The target was the cadherin domain of human protocadherin-11 X-linked.

Target sequence: NPVNDTVVLSENIPLNTKIALITVTDKDADHNGRVTCFTDHEIPFRLRPVFSNQFLLETAAYLDYESTKEYAIKLLAADAGKPPLNQSAMLFIKVKDENDNAPVF

Starting minibinder sequence: PSLRARLLLRRARRLIRRLRRVLRMIRDKARALGPGAGSPARMRQYILARQQFVARYDELMASDEPASAAEELVAGIEEVLEFPIDQYESMN

The predicted pose of the binder on its target:
């Protein structure tokens, strides 16, 4: 179900940084190919439509490792028609602590 | 398609070819640096996006849709090309 490998981000990442491309593939419904994509809860990222079935996930707020170390983001895609949800997938993000990157043996 | 649409579609074709070259370059670089440098799932998202761009391009070439449809295609490809698919790991 993941749409990408786990994305690792520095807590110092700037705002409006593109971190993932989400491409929604067609399904067996008779849709016109136009979909929306959204998340099931508030997160410090935004999904911005780029083209028809393609979205960019971008940073929308500064990250703080001490506050939230990981995000398990459920992405929901629905066509312009009736049912609110046609597909779902997971995107995993890990926040890297600049000071907590200690050596490991 | 109208003259303006044809000019935009010519640009879209060039951009689609450039996206293919970028994807090839990144795949080759990941192979040279090992599996950790690239992400197969991430690459798949961009490959699928390119397929959608090609399909729309073909559709517009065979249609009389307004030039604004070609404008949207060009803009979408440019947005994807501006996102360096191997770079967000280097932002750490």
């Amino acid at each position: 179900n993941p749409v990408n490998d786990t994305v690792v981000l520095s807590e110092n990442i700037p705002l409006n940084t593109k971190i993932a491309l989400i491409t929604v593939t067609d399904k067996d419904a008779d849709h016109n190919g136009r979909v929306t994509c959204f998340t099931d809860h508030e997160i410090p990222f935004r999904l911005r439509p780029v083209f028809s079935n393609q979205f960019l996930l971008e940073t929308a707020a500064y990250l703080d490792y001490e506050s939230t170390k990981e995000y398990a983001i459920k992405l929901l895609a629905a066509d312009a028609g009736k049912p609110p949800l046609n597909q779902s997938a997971m995107l995993f993000i890990k926040v890297k602590d600049e000071n907590d990157n200690a050596p490991v043996f | 398609p109208s003259l303006r649409a044809r000019l935009l579609l010519r640009r879209a074709r060039r951009l689609i070819r450039r996206l293919r070259r970028v994807l090839r370059m990144i795949r080759d670089k990941a192979r040279a640096l090992g599996p950790g440098a690239g992400s197969p799932a991430r690459m798949r998202q961009y490959i699928l996006a390119r397929q959608q761009f090609v399909a729309r391009y073909d559709e517009l070439m065979a249609s009389d849709e307004p030039a604004s449809a070609a404008e949207e295609l060009v803009a979408g490809i440019e947005e994807v090309l501006e996102f360096p698919i191997d770079q967000y790991e280097s932002m750490n």

All structures and binding changes described here were computed from a model's assessment of each interface, and none was measured.

The first variant carried L73E/F83Y, both in helix 3 of the binder. Leu73 had rested against target Phe51, and Phe83 against target Lys18, Ile19 and Ala20. Predicted affinity fell sharply relative to the starting sequence, which remained the working design. The variant could not be placed reliably on the target. A carboxylate beside an aromatic ring and an added hydroxyl on a largely nonpolar surface could each have been costly to bury.

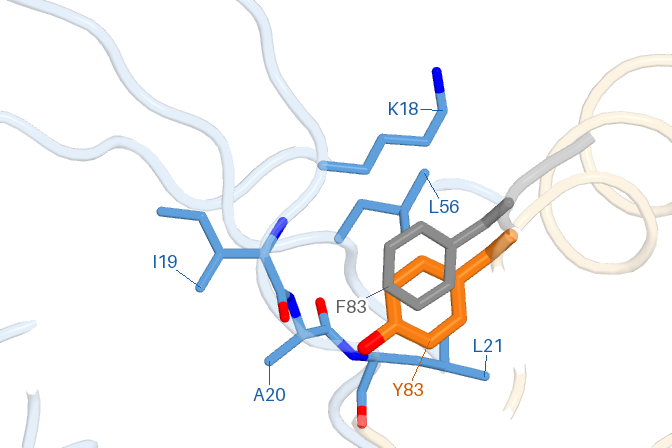
Binder mutation F83Y near target Lys18, Ile19, Ala20 and Leu21, with the old side chain in gray, the new one in orange and target residues in blue. The close-ups each come from a single predicted structure, whose polar contacts are dashed; some don't hold up in repeat predictions, and the text doesn't count them.

R56I/E72D altered two binder residues near target Phe51: Arg56 in helix 2 lay against it, whereas Glu72 in helix 3 only grazed it. This variant was a much poorer predicted binder and yielded no dependable complex. Arginine can lay its long chain and flat guanidinium group along an aromatic ring, which the shorter, branched isoleucine may have been unable to reach.

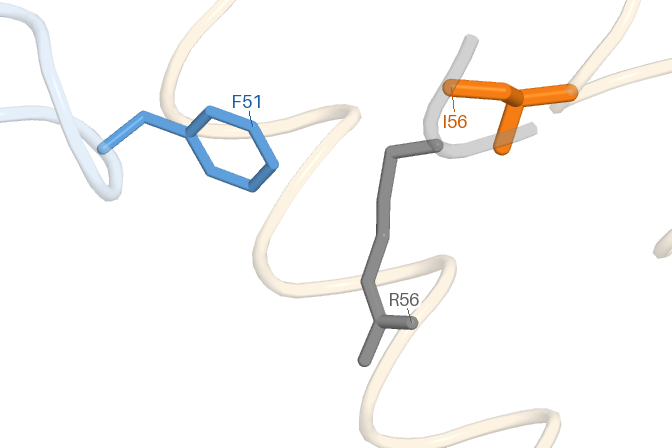
R56I beside target Phe51, overlaid on the earlier design's pose.

In L73K/N92R, lysine replaced the leucine touching target Phe51, and arginine replaced the binder's C-terminal asparagine, which brushed target Val8. The pair was predicted to diminish binding greatly, and the binding mode was uncertain. Both charges had now fared badly at position 73, suggesting that Phe51 needs a nonpolar neighbor there, although neither was tested alone.

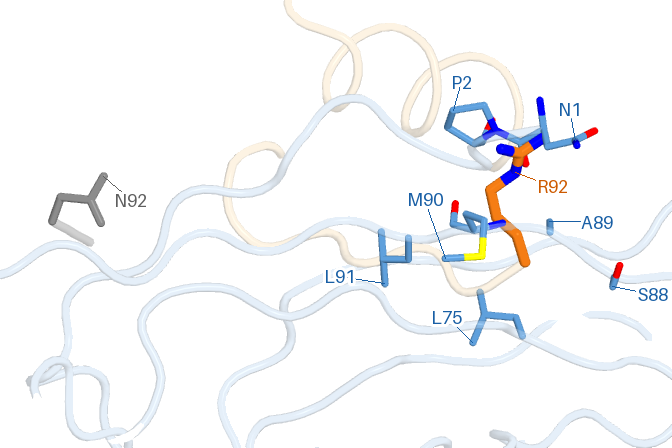
N92R overlaid on the earlier pose, with target residues including Asn1, Pro2 and Met90.

The variant A5R/I16L/A49S changed binder Ala5 and Ile16, which lay in helix 1 without persistent target contacts, and Ala49 in helix 2, which touched target Gln54 and hydrogen-bonded to it through the backbone. It was predicted to bind far more weakly, with no well-defined placement. The contacts did not explain so large a loss.

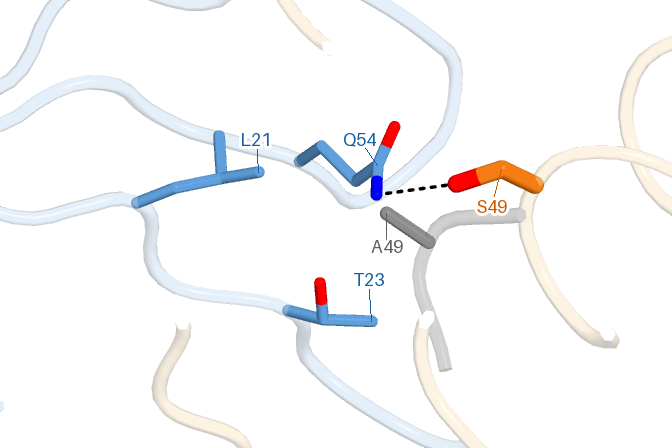
A49S with target Leu21, Thr23 and Gln54.

F53L/E72R replaced binder Phe53, a helix 2 residue seated against target Phe51 and Gln54, and reversed the charge of Glu72 at the margin of Phe51. A steep fall in predicted affinity followed, and no trustworthy arrangement emerged. Leucine kept the hydrophobic character of position 53, so the size or flatness of the ring may have mattered, though the charge reversal could also have contributed.

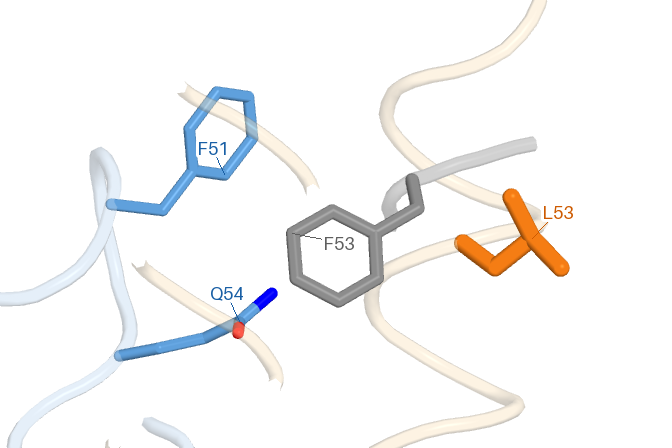
F53L beside target Phe51 and Gln54, superimposed on the earlier pose.

R42Q/E79Y neutralized two charged binder residues. Arg42 in helix 2 had touched target Asn4 and made a backbone hydrogen bond to it, while Glu79 in helix 3 formed salt bridges with target Lys18 and Arg48 and leaned on Val50. The result was a poorer predicted binder whose position was unresolved. Tyrosine cannot supply a negative charge to this basic patch, a plausible source of the loss.

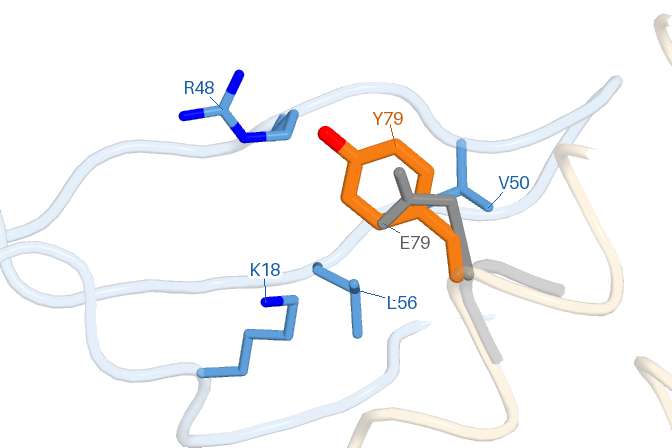
E79Y among target Lys18, Arg48, Val50 and Leu56.

Y46W/A49S/A67V enlarged binder Tyr46, which lay in helix 2 against target Leu21, and again placed serine opposite target Gln54. Binder Ala67, in helix 3, had no regular partner on the target. The combination was predicted to bind much more weakly and gave no credible complex. The bulkier indole may have fitted poorly against Leu21, but its effect could not be separated from the others.

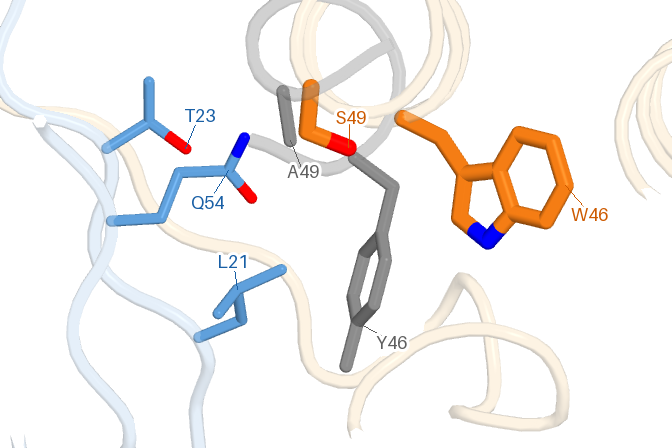
A49S and Y46W with target Leu21, Thr23 and Gln54.

P1M/A49S combined a change at the binder's N-terminal proline, which made no lasting target contact, with the same replacement of the alanine facing target Gln54. Predicted affinity rose markedly, and both mutations entered the working design. Ser49 kept the backbone hydrogen bond to Gln54 and added one from its side chain, while Met1 found no stable partner. Elsewhere, binder Arg42 gained a salt bridge with target Asp5, and binder Ala41 and Glu79 gained backbone hydrogen bonds to target Asp5 and Lys18, respectively. Binder Ser39 lost its hydrogen bond to Asp5, and Arg42 and Tyr88 ceased to rest on target Asn4 and Val7. A small hydroxyl group suits a closely apposed glutamine amide and may have helped. However, A49S was not isolated and had also appeared in two much poorer variants, so any benefit seemed to depend on the accompanying mutations.

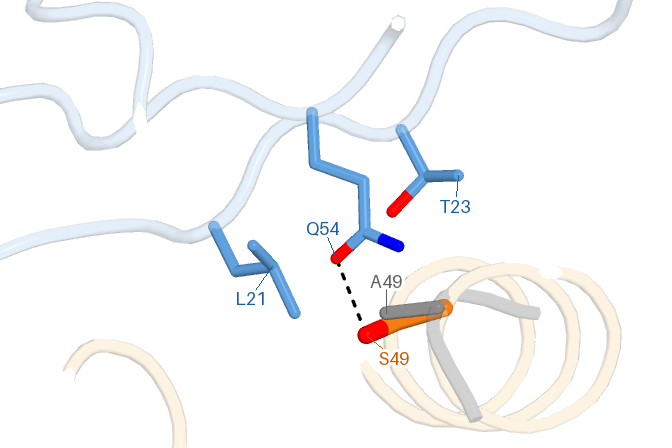
A49S alongside target Leu21, Thr23 and Gln54.

On this background, I16L/D58E/E72R made conservative changes at binder Ile16 in helix 1 and Asp58 in helix 2, neither consistently touching the target, and reversed the charge of Glu72 near target Phe51. The variant was a far poorer predicted binder, without a reliable placement. The contacts offered no clear reason, although I16L had now featured in two large losses and might have disturbed the binder's own packing.

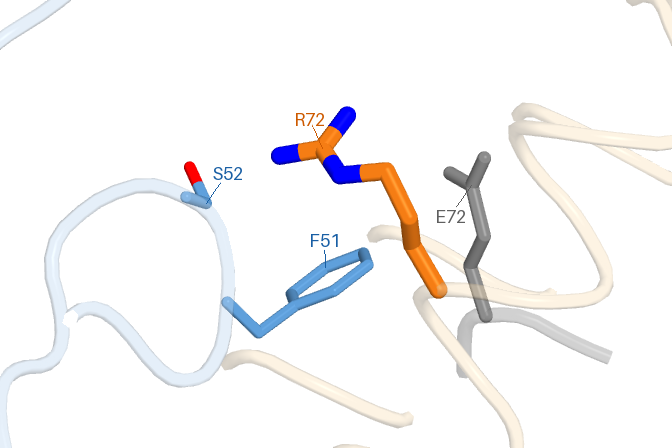
E72R near target Phe51 and Ser52.

Y46E/E79R put an acid in place of the tyrosine covering target Leu21, and a base in place of the glutamate paired with target Lys18 and Arg48. These mutations were predicted to diminish binding severely, leaving the complex ill-defined. Both appeared chemically mismatched, since Glu46 would bring charge to a hydrophobic side chain and Arg79 would face like charges.

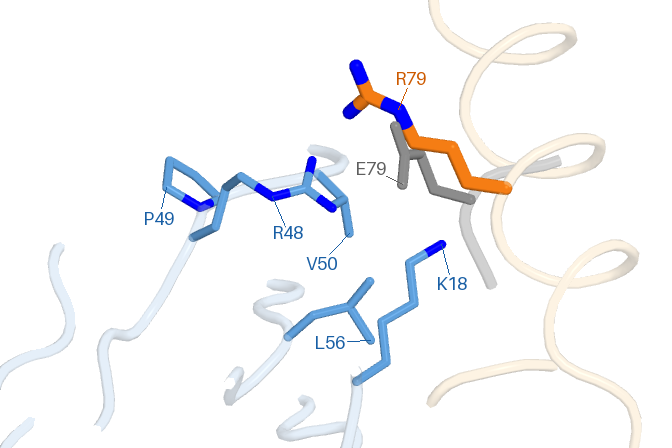
E79R overlaid on the earlier pose, near target Lys18, Arg48 and Val50.

R42Y/L73Q/E79D affected the binder's salt bridge from Arg42 to target Asp5, the contact of Leu73 with target Phe51, and the salt bridges from Glu79 to target Lys18 and Arg48. Predicted affinity dropped far below that of the working design, and new contacts could not be assigned. The lost positive charge, a polar amide beside Phe51 and the shorter reach of aspartate were all possible causes.

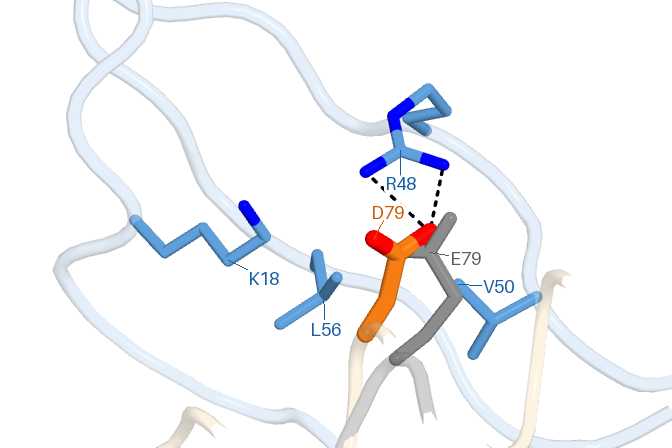
E79D with target Lys18, Arg48, Val50 and Leu56.

In F53T/E72M, threonine replaced the binder ring that met target Phe51 and Gln54, and methionine replaced the glutamate that skimmed Phe51. Binding was predicted to be much weaker, with no convincing orientation. Threonine is small and relatively unfavorable in helices, and a hydrophobic residue at peripheral position 72 apparently could not make up for the missing ring.

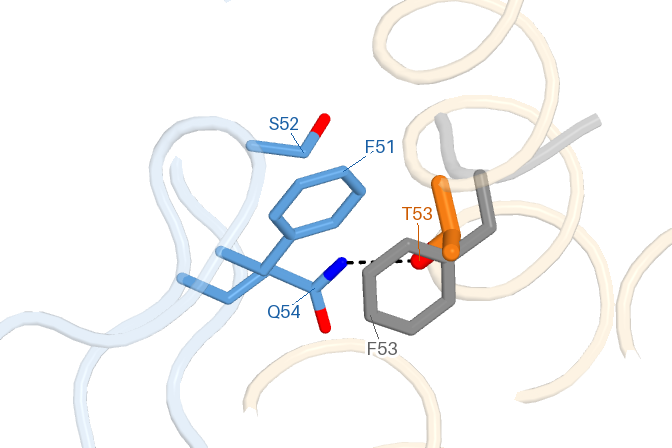
F53T beside target Phe51, Ser52 and Gln54.

Both mutations of P40K/Q52V lay in binder helix 2. Pro40 had made only glancing contact with target Asp5, whereas Gln52 hydrogen-bonded to the backbone of target Val24 and to target Gln54, against which it also lay. Predicted affinity fell steeply, and the model did not settle on a complex. The valine side chain can form neither hydrogen bond, and removing proline may also have changed the start of the helix.

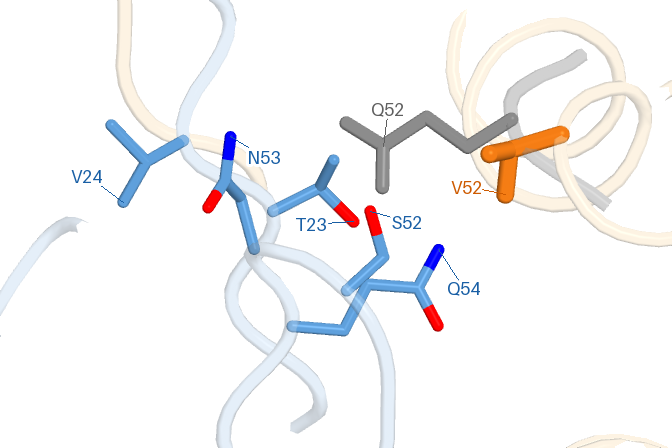
Q52V with target residues including Thr23, Val24 and Gln54.

F53V/E79D shortened two binder side chains, the phenylalanine against target Phe51 and Gln54 and the glutamate bridging target Lys18 and Arg48. This was a much poorer predicted binder, and its contacts were indeterminate. Valine probably covered less of Phe51, while aspartate, despite retaining the charge, may have held it too far from the basic residues.

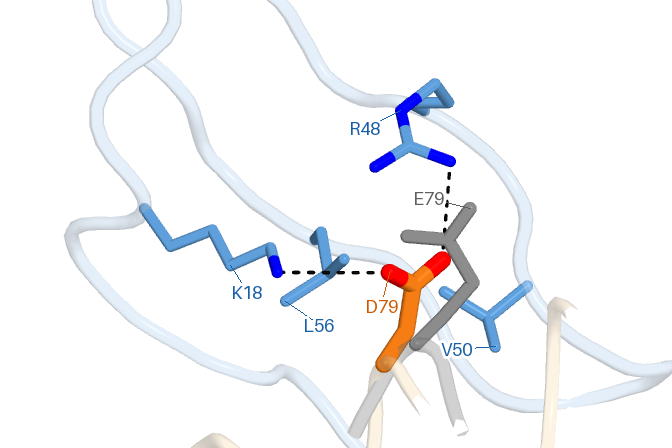
E79D among target Lys18, Arg48, Val50 and Leu56.

R42K/F53N/F83I exchanged the arginine paired with target Asp5 and two binder phenylalanines, Phe53 at target Phe51 and Gln54, and Phe83, then resting on target Lys18. The set was predicted to diminish binding greatly and produced no secure placement. Lysine preserved the charge at position 42, so the loss of two broad aromatic surfaces seemed the likelier explanation, although this was not tested separately.

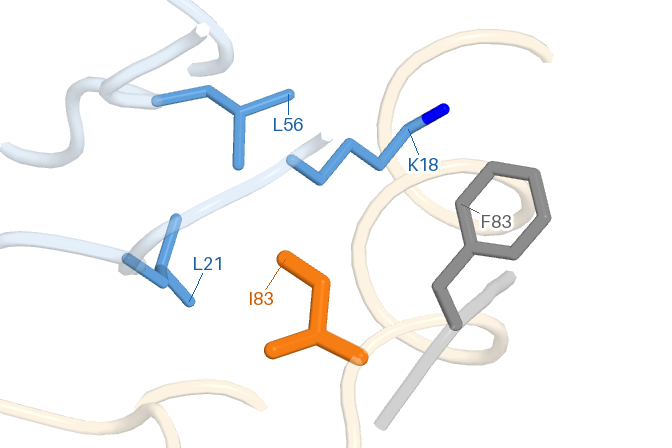
F83I near target Lys18, Leu21 and Leu56.

A67D/E72R/P84L lay entirely in binder helix 3, where Ala67 and Pro84 had no sustained target contact and Glu72 only brushed target Phe51. The variant was predicted to bind more tightly and became the working design. Asp67 and Leu84 likewise lacked regular partners, and Arg72 remained marginal. Elsewhere, binder Ser39 regained its hydrogen bond to target Asp5, Arg42 bonded to the backbone of target Thr6, and Phe83 reached target Leu21. Binder Ala41 lost its contact with target Asn4 and its bond to Asp5, and Gln45 lost its bond to the backbone of target Val3. Replacing a proline may have steadied the helix next to Phe83, but no single mutation could be credited. E72R, present in two earlier losses, was evidently tolerated in this setting.

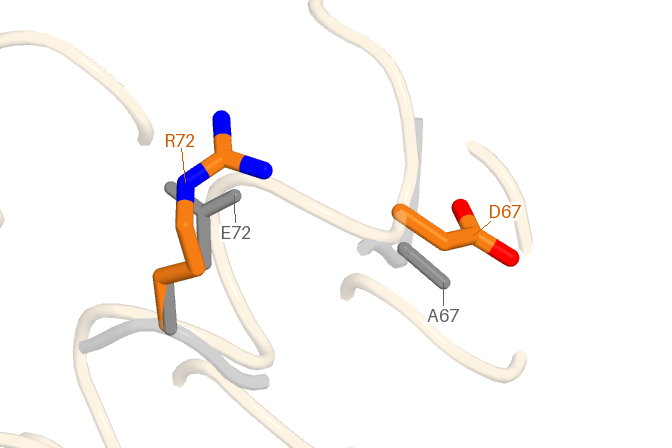
Binder mutations E72R and A67D, with no target residue near enough to be drawn.

S49Q/Q52T changed the two binder residues hydrogen-bonded to target Gln54, of which Gln52 also bonded to the backbone of target Val24. Predicted affinity fell by a wide margin. Gln49 lay against target Leu21 and Gln54 and hydrogen-bonded to target Thr23, while Thr52 touched target Phe51 and made neither of the former bonds. Binder Gln45 lost its hydrogen bonds to Thr23, and Leu48 parted from target Thr25. A longer side chain at 49 and a shorter one at 52 appeared to disrupt a polar network that depended on length as well as polarity.

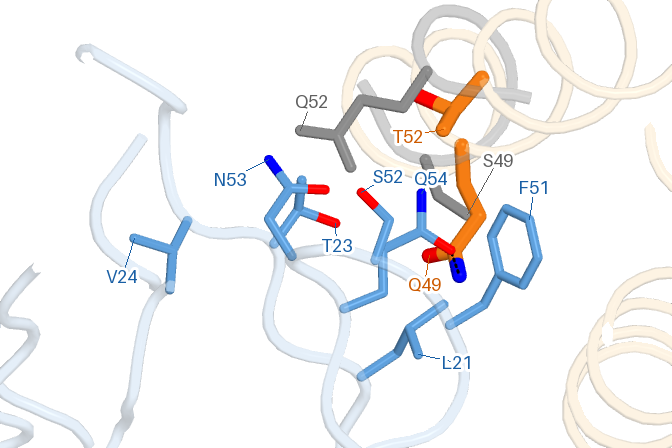
S49Q and Q52T with target residues including Leu21, Thr23, Val24, Phe51 and Gln54.

Q45M/F53Y/F83M replaced binder Gln45, which hydrogen-bonded from helix 2 to target Thr23, and added a hydroxyl to Phe53 beside target Phe51 and Gln54. It also removed the ring of Phe83, which by then spanned target Lys18, Ile19, Ala20, Leu21 and Leu56. The variant was a far poorer predicted binder and could not be positioned with confidence. Methionine could probably reproduce neither the amide's bond to the target backbone nor the ring's flat surface, and the hydroxyl at 53 may have been difficult to accommodate.

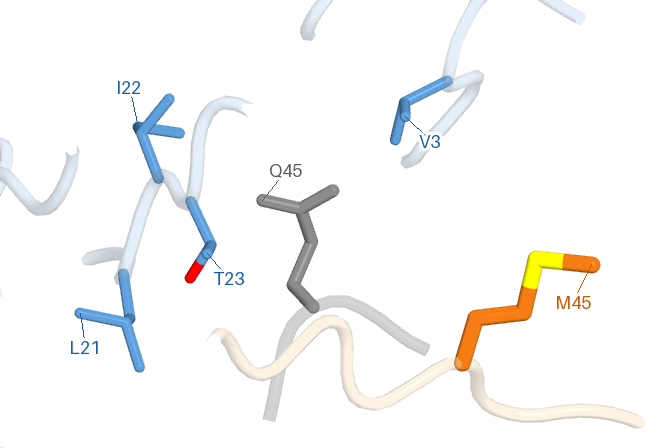
Q45M superimposed on the earlier pose, with target Val3, Leu21, Ile22 and Thr23.

Q45D/L48F/R56W ran along binder helix 2, where Gln45 bonded to target Thr23, Leu48 lay across target Thr23 and Thr25, and Arg56 rested on target Phe51. The variant was predicted to bind far more weakly, and it shifted on the target. Asp45 had no lasting contact, Phe48 met target Phe51 and Gln54, and Trp56 met target Phe51 and Ser52. Binder Ile16 also reached Phe51, and Tyr46 and Gln52 found hydrogen bonds to the target's Leu21 backbone and Asn53, respectively. The links from binder Ser39 and Arg42 to target Asp5 were lost, as was the backbone bond from Ser49 to target Gln54. The larger rings and shortened residue 45 may have favored a displaced arrangement whose new contacts did not replace the lost polar ones.

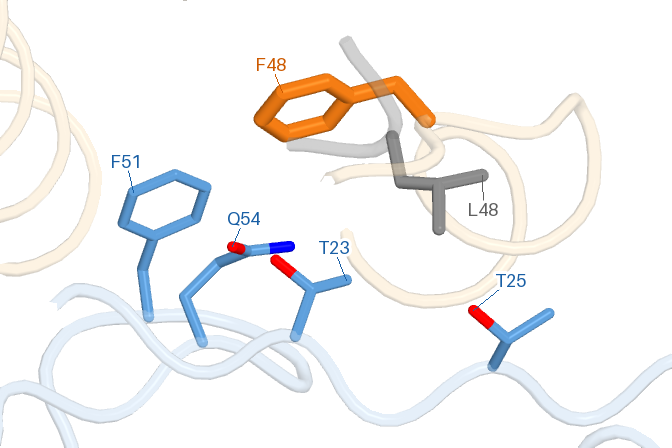
L48F with target Thr23, Thr25, Phe51 and Gln54.

The best design overall carried P1M/A49S/A67D/E72R/P84L. It was a much better predicted binder than the starting sequence, and its interface was modelled with confidence.

Final sequence: MSLRARLLLRRARRLIRRLRRVLRMIRDKARALGPGAGSPARMRQYILSRQQFVARYDELMASDEPDSAAERLVAGIEEVLEFLIDQYESMN

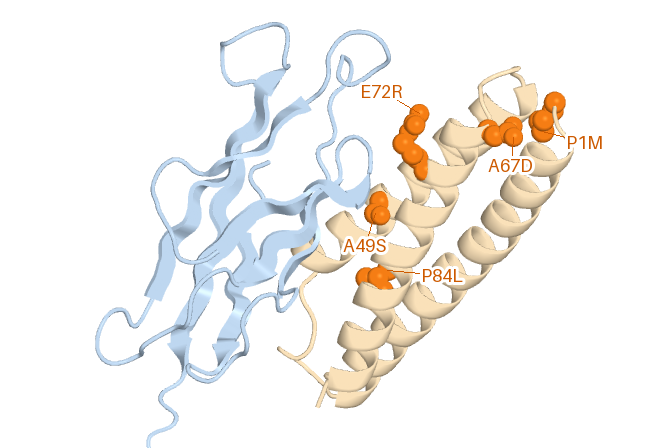
The whole final complex, with the target in pale blue, the binder in pale orange and side chains that differ from the start as orange spheres.

Taken together, the predictions favored a binder that laid helices 2 and 3 across the target's strands. Its polar center used glutamine at 45 and 52 to reach the backbone of target Thr23 and Val24, with a small serine at 49 joining Gln52 in bonding to target Gln54. Around this center, binder Phe53, Leu73 and the long Arg56 side chain surrounded target Phe51, binder Tyr46, Val80 and Phe83 covered target Leu21, and binder Leu48 lay over target Thr23 and Thr25. Complementary charges completed the site, with Arg42, supported by Ser39, at target Asp5, and Glu79 at target Arg48.

Because mutations were always made in groups, these individual preferences remained inferences. The predictions argued against charged or polar residues at binder position 73, replacing either phenylalanine at 53 or 83, shortening or removing the acid at 79, losing the amides at 45 and 52, and adding bulk along the contact face of helix 2. They favored keeping those side chains intact, in combinations that added only a small hydrogen-bonding group opposite target Gln54 and otherwise changed residues at or beyond the edge of the interface.